# Reading a modelled minibinder interface on a PemK/MazF-family toxin, one substitution at a time

The target is a type II toxin-antitoxin system PemK/MazF family toxin from Lactobacillaceae.

Target sequence: MVTPKQGDLIFIDAEPHAGHEEVGHRPQSGHIRRPMVVLSNDGYNQAMGMIIGMPITSKVKHDHRIYVPVDDHASGISGSIITFQLPNYDFDARHGEIAGHVSASMLNELISRAKTIF

Starting binder, a minibinder: DRLEAIKKFLKEALLQSPEVRFAMGLPPPGGEDFNPDDYSEEELEKMIEQLRKNPPPLKFRADLIFN

The two are predicted to dock like this:
Amino acid sequence: MVTPKQGDLIFIDAEPHAGHEEVGHRPQSGHIRRPMVVLSNDGYNQAMGMIIGMPITSKVKHDHRIYVPVDDHASGISGSIITFQLPNYDFDARHGEIAGHVSASMLNELISRAKTIF
Amino acid sequence: DRLEAIKKFLKEALLQSPEVRFAMGLPPPGGEDFNPDDYSEEELEKMIEQLRKNPPPLKFRADLIFN
Repeated sequence: MVTPKQGDLIFIDAEPHAGHEEVGHRPQSGHIRRPMVVLSNDGYNQAMGMIIGMPITSKVKHDHRIYVPVDDHASGISGSIITFQLPNYDFDARHGEIAGHVSASMLNELISRAKTIF
Repeated sequence: DRLEAIKKFLKEALLQSPEVRFAMGLPPPGGEDFNPDDYSEEELEKMIEQLRKNPPPLKFRADLIFN
């Protein structure tokens, strides 16, 4: 069983909603995969079987106070990290898949921004 | 493994402030000590499931989760 680590770039299934969350890369089969960066630490992820992280939109966002650009060649994940959202997901129930990892400097920046929400 | 990760996580939560412990559903200070090593796998899984269903606010858990 694979457990994500802090700083991993992942894909997870989008939760069905009133249609506004259906914009994804692969809408076919009614199965939308959403990229995220994991911010919860390894101990939390393993013990809880959950992750807390920031979603990533493929759109270029210009307000860099709340959006952080990402361009990860290994995974192909690029766009803007939505630093003001910290959803908590069951990684296995959402068929999570590890696709990459952010740099240590980016991880530290994202954690700092996450702590600013409180 | 996951059972050991659960025990370690709960032990770390016990080192938090009384406010954090209360929010996590852990025994209040001054009572009999809670020791995860004394509990069965089934009991520990039940405790984790309650935390999954009724998570306390992130502001009380930020250090435990992000550090």

Every structure and every ranking described here came out of a computer model; none was measured at the bench.

## Helix 4 and the edge of helix 1

The first step combined I6M on helix 1 with F66L on helix 4. In the starting design, Ile6 sat against the target's Ala47. Phe66 lay on the target's Leu39, Ser40, Ile52 and Phe118, while its backbone hydrogen-bonded to Gln6. The pair ranked lower, so the starting design remained the current lead. Met6 still met Ala47, and Leu66 kept the Gln6 bond and Leu39 while reaching Ala114 and Lys115. The binder's Arg52, however, lost its salt bridge with the target's Asp90, which may explain the drop, though not which substitution caused it.

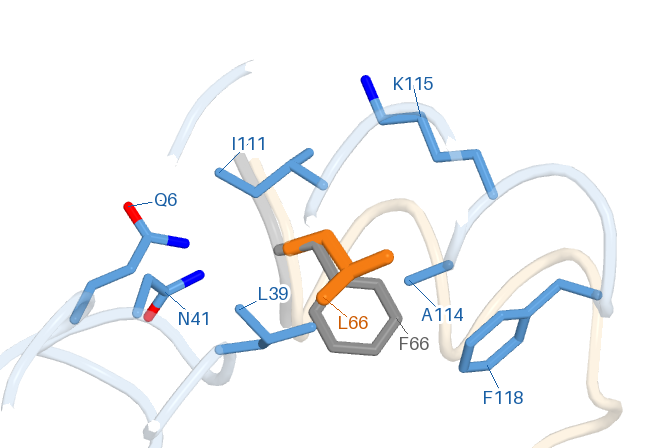
F66L, with the old side chain in gray, the new one in orange and target residues including Gln6, Leu39, Lys115 and Phe118 in blue. Here and below, any dashes link polar atoms that lie close in one sampled model; the description keeps to bonds found in a majority of the models.

Next came R2V with I65N. The side chain of Arg2, on helix 1, hydrogen-bonded to the backbone of the target's Gln46 and Ala47. Ile65, on helix 4, rested on Ser40, Tyr44 and Ile52 and shared backbone hydrogen bonds with Asn41. The calculation strongly disfavored the pair, and the starting design stayed in the lead. The model no longer placed the binder with any confidence, so there are no new contacts to read. One plausible factor is that Val2 cannot make the side-chain hydrogen bonds of Arg2, but the two changes were not separated.

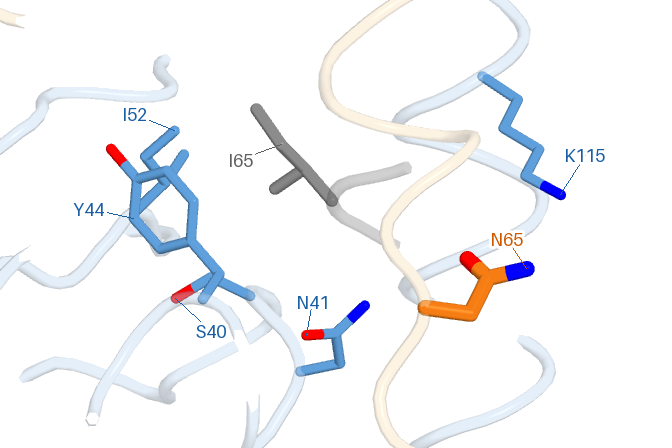
I65N, laid onto the earlier design's pose, near the target's Ser40, Asn41, Tyr44 and Ile52.

The following step joined K59I, in the loop before helix 4, to A62F on the helix itself. Lys59 and Ala62 both lay against the target's Phe118. This version ranked far lower and was dropped. Phe62 gained contact with Ile111, Ala114 and Lys115 as well as Phe118, yet Ile59 now only grazed Phe118. Nearby, the binder's Leu58 lost Leu86 and its Asn67 lost a hydrogen bond to Lys115. Perhaps the much larger side chain at 62 disturbed its neighbors, outweighing its own added contact.

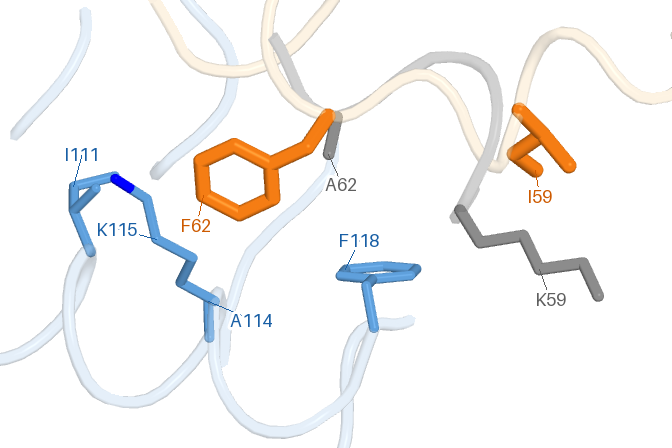
A62F and K59I beside the target's Ile111, Ala114, Lys115 and Phe118.

F66L then returned, this time with D1S and R61Y, again on the starting design. Asp1 only brushed the target's Gln46, and Arg61 only brushed Tyr44; Phe66 had the contacts already described. This trio ranked higher and became the current lead, carrying Ser1, Tyr61 and Leu66 forward. Ser1 touched Gln46 as lightly as before, and Tyr61 settled on nothing in the target. Leu66 kept its backbone bond to Gln6 and its contact with Leu39, and met Lys115. The binder's Arg52 even lost a hydrogen bond to the backbone of Gly49, so the contacts do not explain the gain.

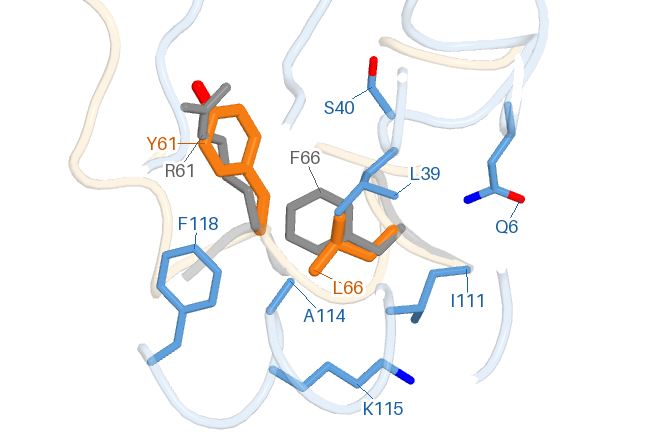
F66L and R61Y, with target residues including Gln6, Leu39, Lys115 and Phe118.

## Around the target's Tyr44 to Met48

On the new lead, F9D was tried with L58I. Phe9, on helix 1, covered the target's Tyr44, Ala47 and Met48, while Leu58, in the loop before helix 4, touched Ile52 and Phe118. The result ranked far lower, and the lead was unchanged. No dependable placement of the binder survived. A negatively charged Asp is a poor replacement for a large aromatic side chain on a largely nonpolar patch, which is a likely reason, although Leu58 had changed too.

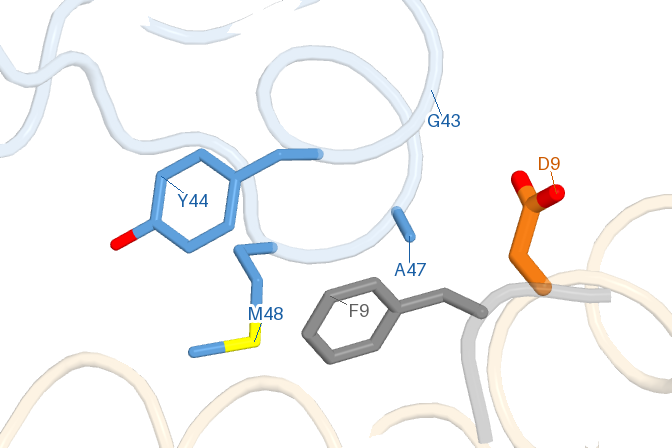
F9D, laid onto the earlier design's pose, near the target's Gly43, Tyr44, Ala47 and Met48.

Three substitutions came next: R2N, A5Q and L64Y. Arg2 still held the backbone of Gln46 and Ala47 through its side chain, Ala5 sat against those same two target residues, and Leu64 offered a backbone hydrogen bond to Asn41. Together they were heavily disfavored by the calculation, and none was kept. The predicted complex again lost its definition. Asn2 is shorter than Arg2 and uncharged, which may have cost the helix its hold there, but the combination cannot assign blame.

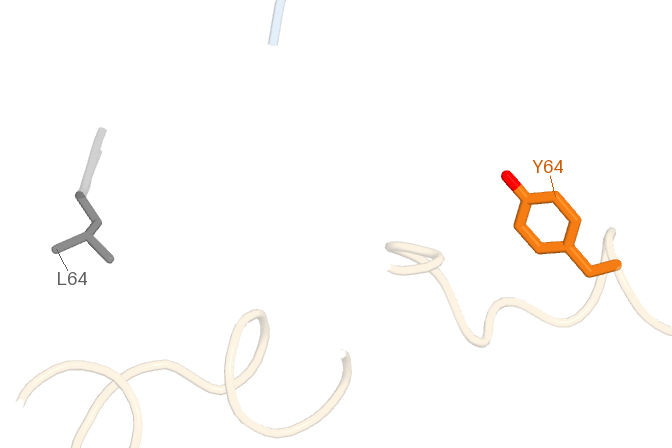
L64Y, laid onto the earlier design's pose, where no target residue lies close enough to be drawn.

The next step brought together F9A, L66K and N67P. Phe9 covered Tyr44, Ala47 and Met48; Leu66 touched Leu39 and Lys115 and kept its backbone bond to Gln6; Asn67 hydrogen-bonded to Lys115. The variant fell far down the ranking and was set aside, with no trustworthy pose to examine. Lys66 would bring a positive charge close to the target's own Lys115, a probable penalty, though the other two changes may have contributed.

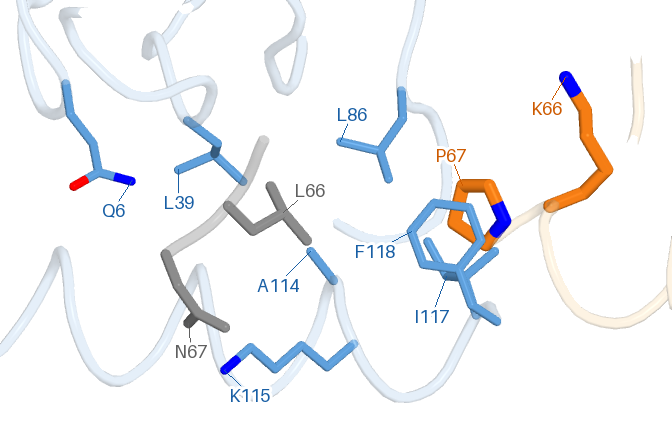
L66K and N67P, laid onto the earlier design's pose, near target residues including Gln6, Leu39 and Lys115.

I65L was tested alone. In the lead, Ile65 touched Ser40, Tyr44 and Ile52 and shared backbone hydrogen bonds with Asn41. The ranking hardly moved, and Ile65 was retained. Leu65 kept the Asn41 bonds, Tyr44 and Ile52, giving up only Ser40. The likely reason is that the two side chains are similar in size and equally greasy.

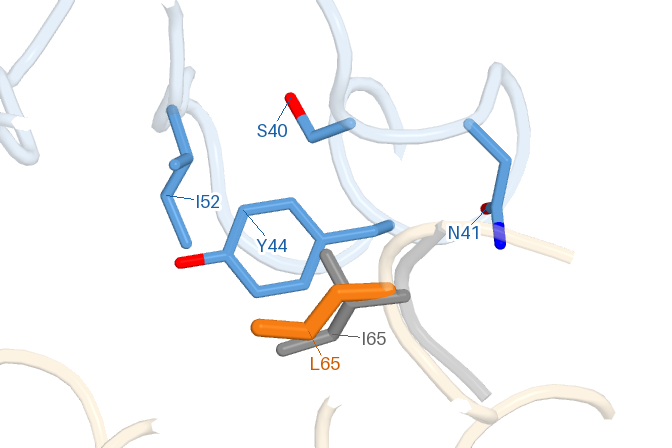
I65L beside the target's Ser40, Asn41, Tyr44 and Ile52.

A further triple joined R2H and F9L to R52W. Arg2 and Phe9 had their familiar roles. Arg52, on helix 3, formed a salt bridge with the target's Asp90, hydrogen-bonded through its side chain to the backbone of Met48, and lay on Met50. This design ranked far lower, and the lead stood. The model gave no reliable arrangement for it. Trp52 carries no charge to pair with Asp90, a reasonable suspect, but the effects of the three were never separated.

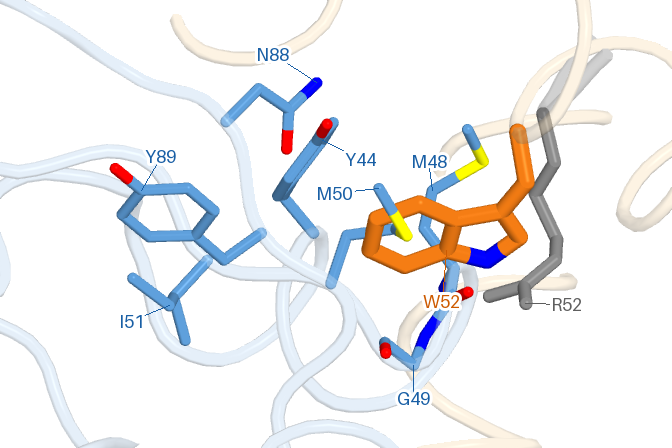
R52W, laid onto the earlier design's pose, near target residues including Met48, Gly49 and Met50.

## Helix 3 and the binder's C-terminus

I48T was a single change on helix 3, where Ile48 rested on the target's Met48. It ranked lower, and Ile48 stayed. Thr48 still touched the target's Met48, and the binder's Arg52 now reached that residue too, so the contact list alone does not show a loss. Thr is more polar than Ile, which probably makes it a weaker partner for Met.

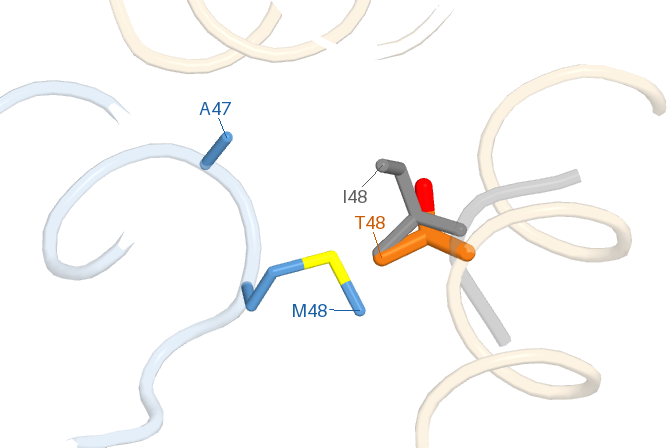
I48T beside the target's Ala47 and Met48.

L58I was then tried by itself. Leu58 touched the target's Ile52 and Phe118. The calculation saw next to no difference, and Leu58 was kept. Ile58 met the same two residues, as might be expected of a side chain of equal size and similar greasiness. This also bears on the earlier pairing with F9D: since L58I alone was harmless on the same lead, Asp9 was probably responsible for most of that collapse.

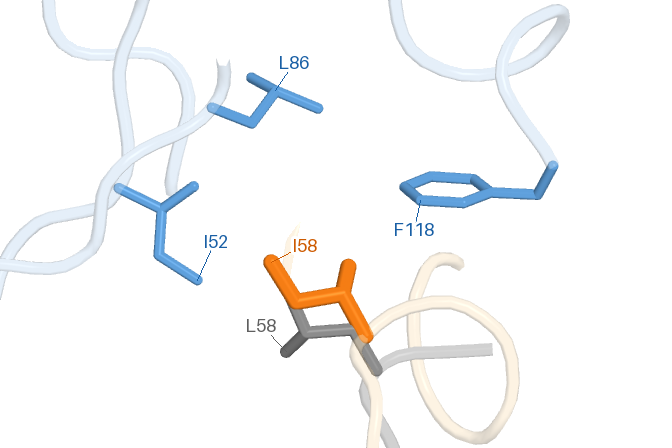
L58I beside the target's Ile52, Leu86 and Phe118.

M24A, on helix 2, altered a residue with no steady contact with the target. It was favored by the calculation and became part of the current lead. Ala24 also touched nothing in the target, while the binder's Arg52 gained contact with the target's Met48. How a change away from the interface would produce that is not evident from the contacts.

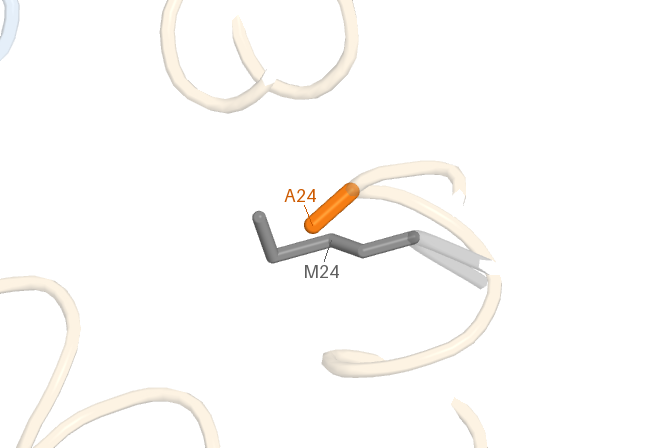
M24A on helix 2, with no target residue close enough to be drawn.

L51E was paired with L64Y on this updated lead. Leu51, on helix 3, sat against the target's Met48, and Leu64 gave its backbone hydrogen bond to Asn41. The pair ranked far lower and was discarded, with the binder's placement no longer credible. Putting a charged Glu against greasy Met48 is a likely problem, but Tyr64 cannot be excluded.

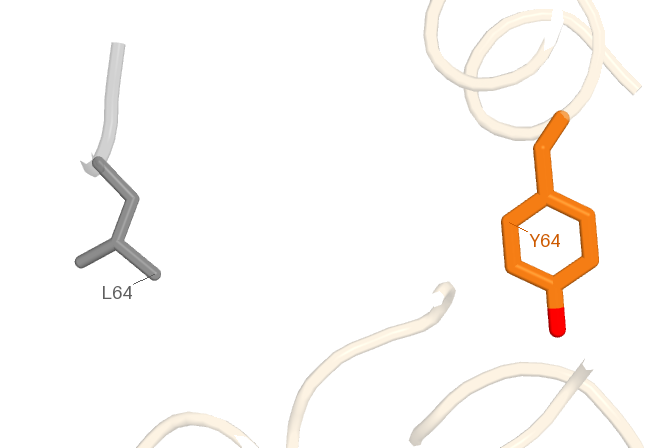
L64Y, laid onto the earlier design's pose, with no target residue close enough to be drawn.

I48V and L66N followed. Ile48 touched the target's Met48; Leu66 touched Leu39 and Lys115 and held Gln6 through its backbone. Again the ranking fell a long way, and the lead did not change. Val48 kept its contact with Met48. Asn66 formed a hydrogen bond to Lys115 but lost Leu39 and the backbone bond to Gln6. Around it, Tyr61 moved onto Ile52 and Phe118, Leu64 took up backbone bonding with Asn41, and Ile65 lost both its Asn41 bonds and Ser40. Polar Asn at a greasy position may have prompted this rearrangement, though Val48 came with it.

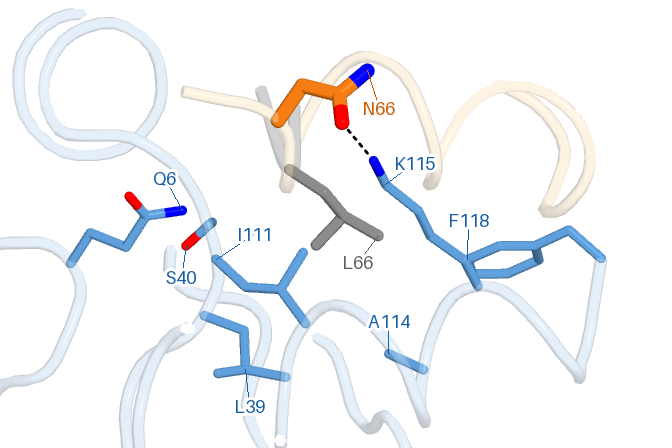
L66N near target residues including Gln6, Leu39, Lys115 and Phe118.

The next step set L51D beside N67R. Leu51 rested on the target's Met48, while Asn67, in the tail, made only light contact with Asn41 and Lys115. The calculation strongly disfavored the pair, and both original residues stayed. No confident complex emerged. As with Glu51, an acid facing Met48 is a plausible cause, yet Arg67 was present as well.

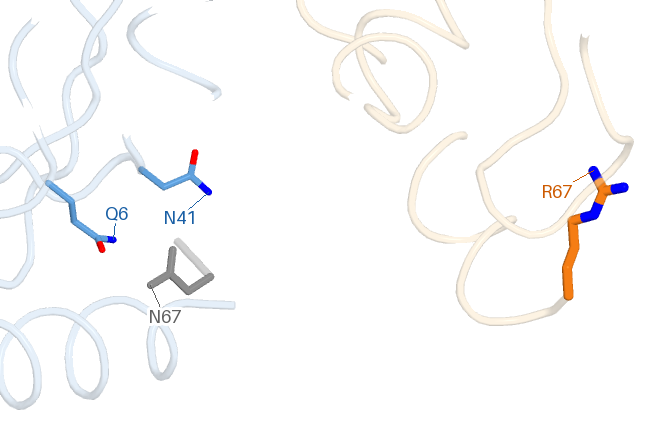
N67R, laid onto the earlier design's pose, near the target's Gln6 and Asn41.

## Position 65, position 66 and helix 1

L14I and I65V were introduced together. Leu14, on helix 1, had no steady contact with the target; Ile65 touched Ser40, Tyr44 and Ile52 and bonded to Asn41 through its backbone. This version ranked higher, and both substitutions joined the current lead. Ile14 still touched nothing in the target. Val65 kept Ser40, Tyr44 and the Asn41 bonds but let go of Ile52. Elsewhere, Arg2 came to rest on Gln46, and the backbone of Asn67 bonded to Asn41. Those additions may have helped, but which substitution brought them is unknown.

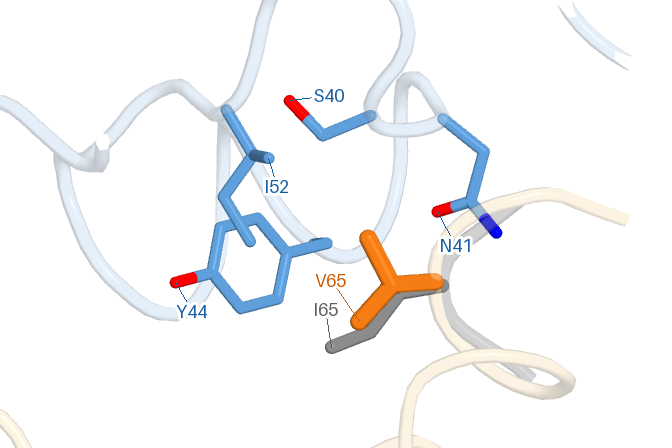
I65V beside the target's Ser40, Asn41, Tyr44 and Ile52.

L66F restored the original aromatic residue on helix 4, in place of a Leu that touched Leu39 and Lys115. It ranked about level with the lead, and Leu66 was retained. Phe66 kept the backbone bond to Gln6 and the contact with Leu39, exchanging Lys115 for Ile52 and Phe118. Both side chains are large and nonpolar, which probably suits this site either way.

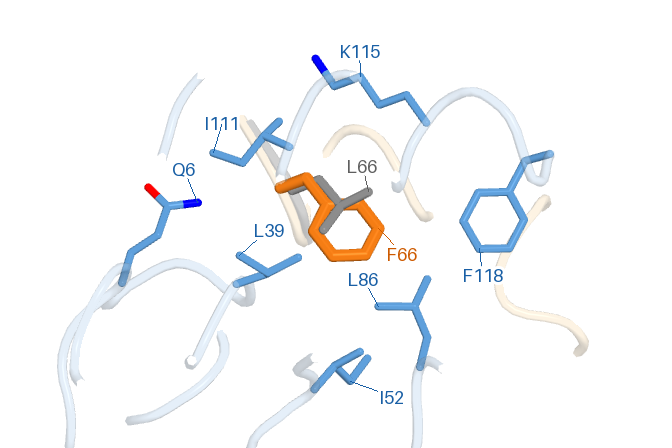
L66F near target residues including Leu39, Ile52, Lys115 and Phe118.

S1D, F9L and L58I were then combined. Ser1 brushed Gln46, Phe9 covered Tyr44 and Met48, and Leu58 touched Ile52 and Phe118. The trio ranked lower and was not adopted. Asp1 and Ile58 kept their predecessors' contacts, and Leu9 touched Ala47 as well as Tyr44 and Met48; only Arg52's hydrogen bond to the backbone of Gly49 disappeared. Leu9 lacks the aromatic ring that Phe9 set against Tyr44, a possible reason, but the contacts do not settle it.

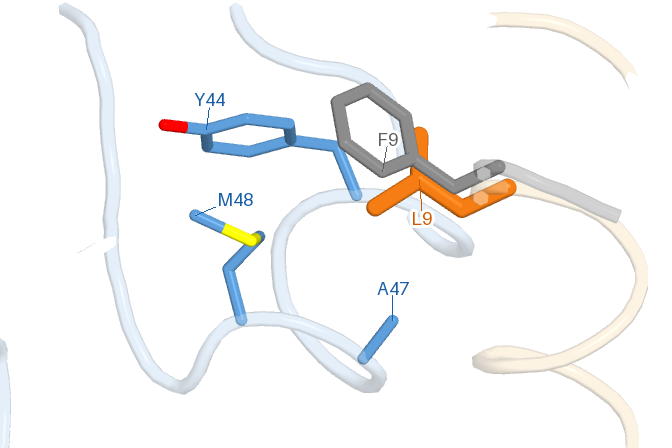
F9L beside the target's Tyr44, Ala47 and Met48.

A5Y was paired with I48M. Ala5 nestled against the target's Gln46 and Ala47, and Ile48 against Met48. The outcome was a much lower ranking, and neither was carried forward. Tyr5 touched Gly43 instead, and the binder's Met48 scarcely met the target's Met48. Ile6 lost Ala47, Leu51 lost Met48, and Arg52 lost its bond to Gly49. Bulky Tyr in place of small Ala may have pushed the helix out of position, though I48M could have added to the damage.

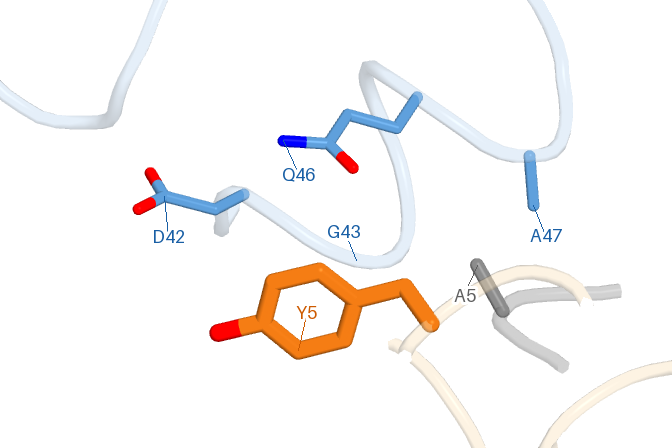
A5Y near the target's Asp42, Gly43, Gln46 and Ala47.

The overall best is therefore the lead formed when L14I and I65V were added. It also carries D1S, M24A, R61Y and F66L, and it ranks far higher than the starting design, with a confidently predicted interface.

Final design: SRLEAIKKFLKEAILQSPEVRFAAGLPPPGGEDFNPDDYSEEELEKMIEQLRKNPPPLKFYADLVLN

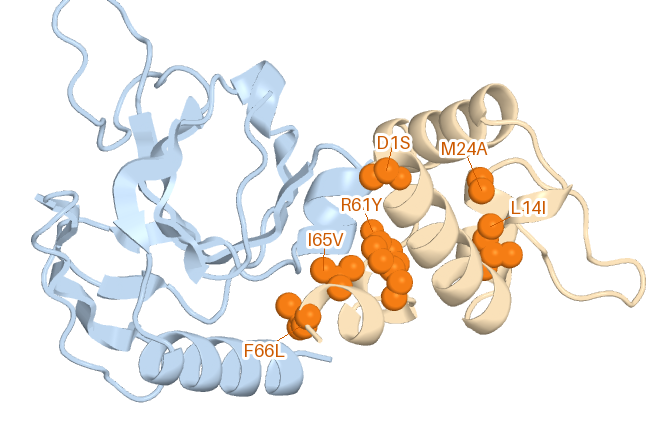
The whole final complex, with the target in pale blue, the binder in pale orange and the side chains that differ from the start as orange spheres.

## What this target wants from a binder

The predictions favor a helix 1 that lies close to the target's Tyr44 to Met48. They favor Arg at 2, small Ala at 5 and aromatic Phe at 9. Asp9 is the best-supported warning; the other replacements at these positions always came in combinations that ranked lower, so their individual costs are uncertain.

On helix 3, the target's Met48 calls for greasy partners. Ile48 is the best choice seen, and Thr48 ranked lower on its own. Leu51 is worth keeping, since both steps that put an acid there failed, each with a companion. Arg52 suits the acidic Asp90, although its only replacement, Trp, was never isolated.

Near the C-terminus, position 58 accepts Leu or Ile. Position 65 accepts Ile, Leu or Val, all compatible with backbone bonds to Asn41. Position 66 takes Leu or Phe. Polar Asn at 65 or 66, or Lys at 66 near the target's Lys115, is best avoided, with the caution that each was tested alongside other changes. The same doubt applies to Phe62, Tyr64, and Pro or Arg at 67.

Finally, residues away from the interface matter to the predicted ranking too: M24A helped alone without touching the target. Contacts are a useful guide here, but they do not account for every gain.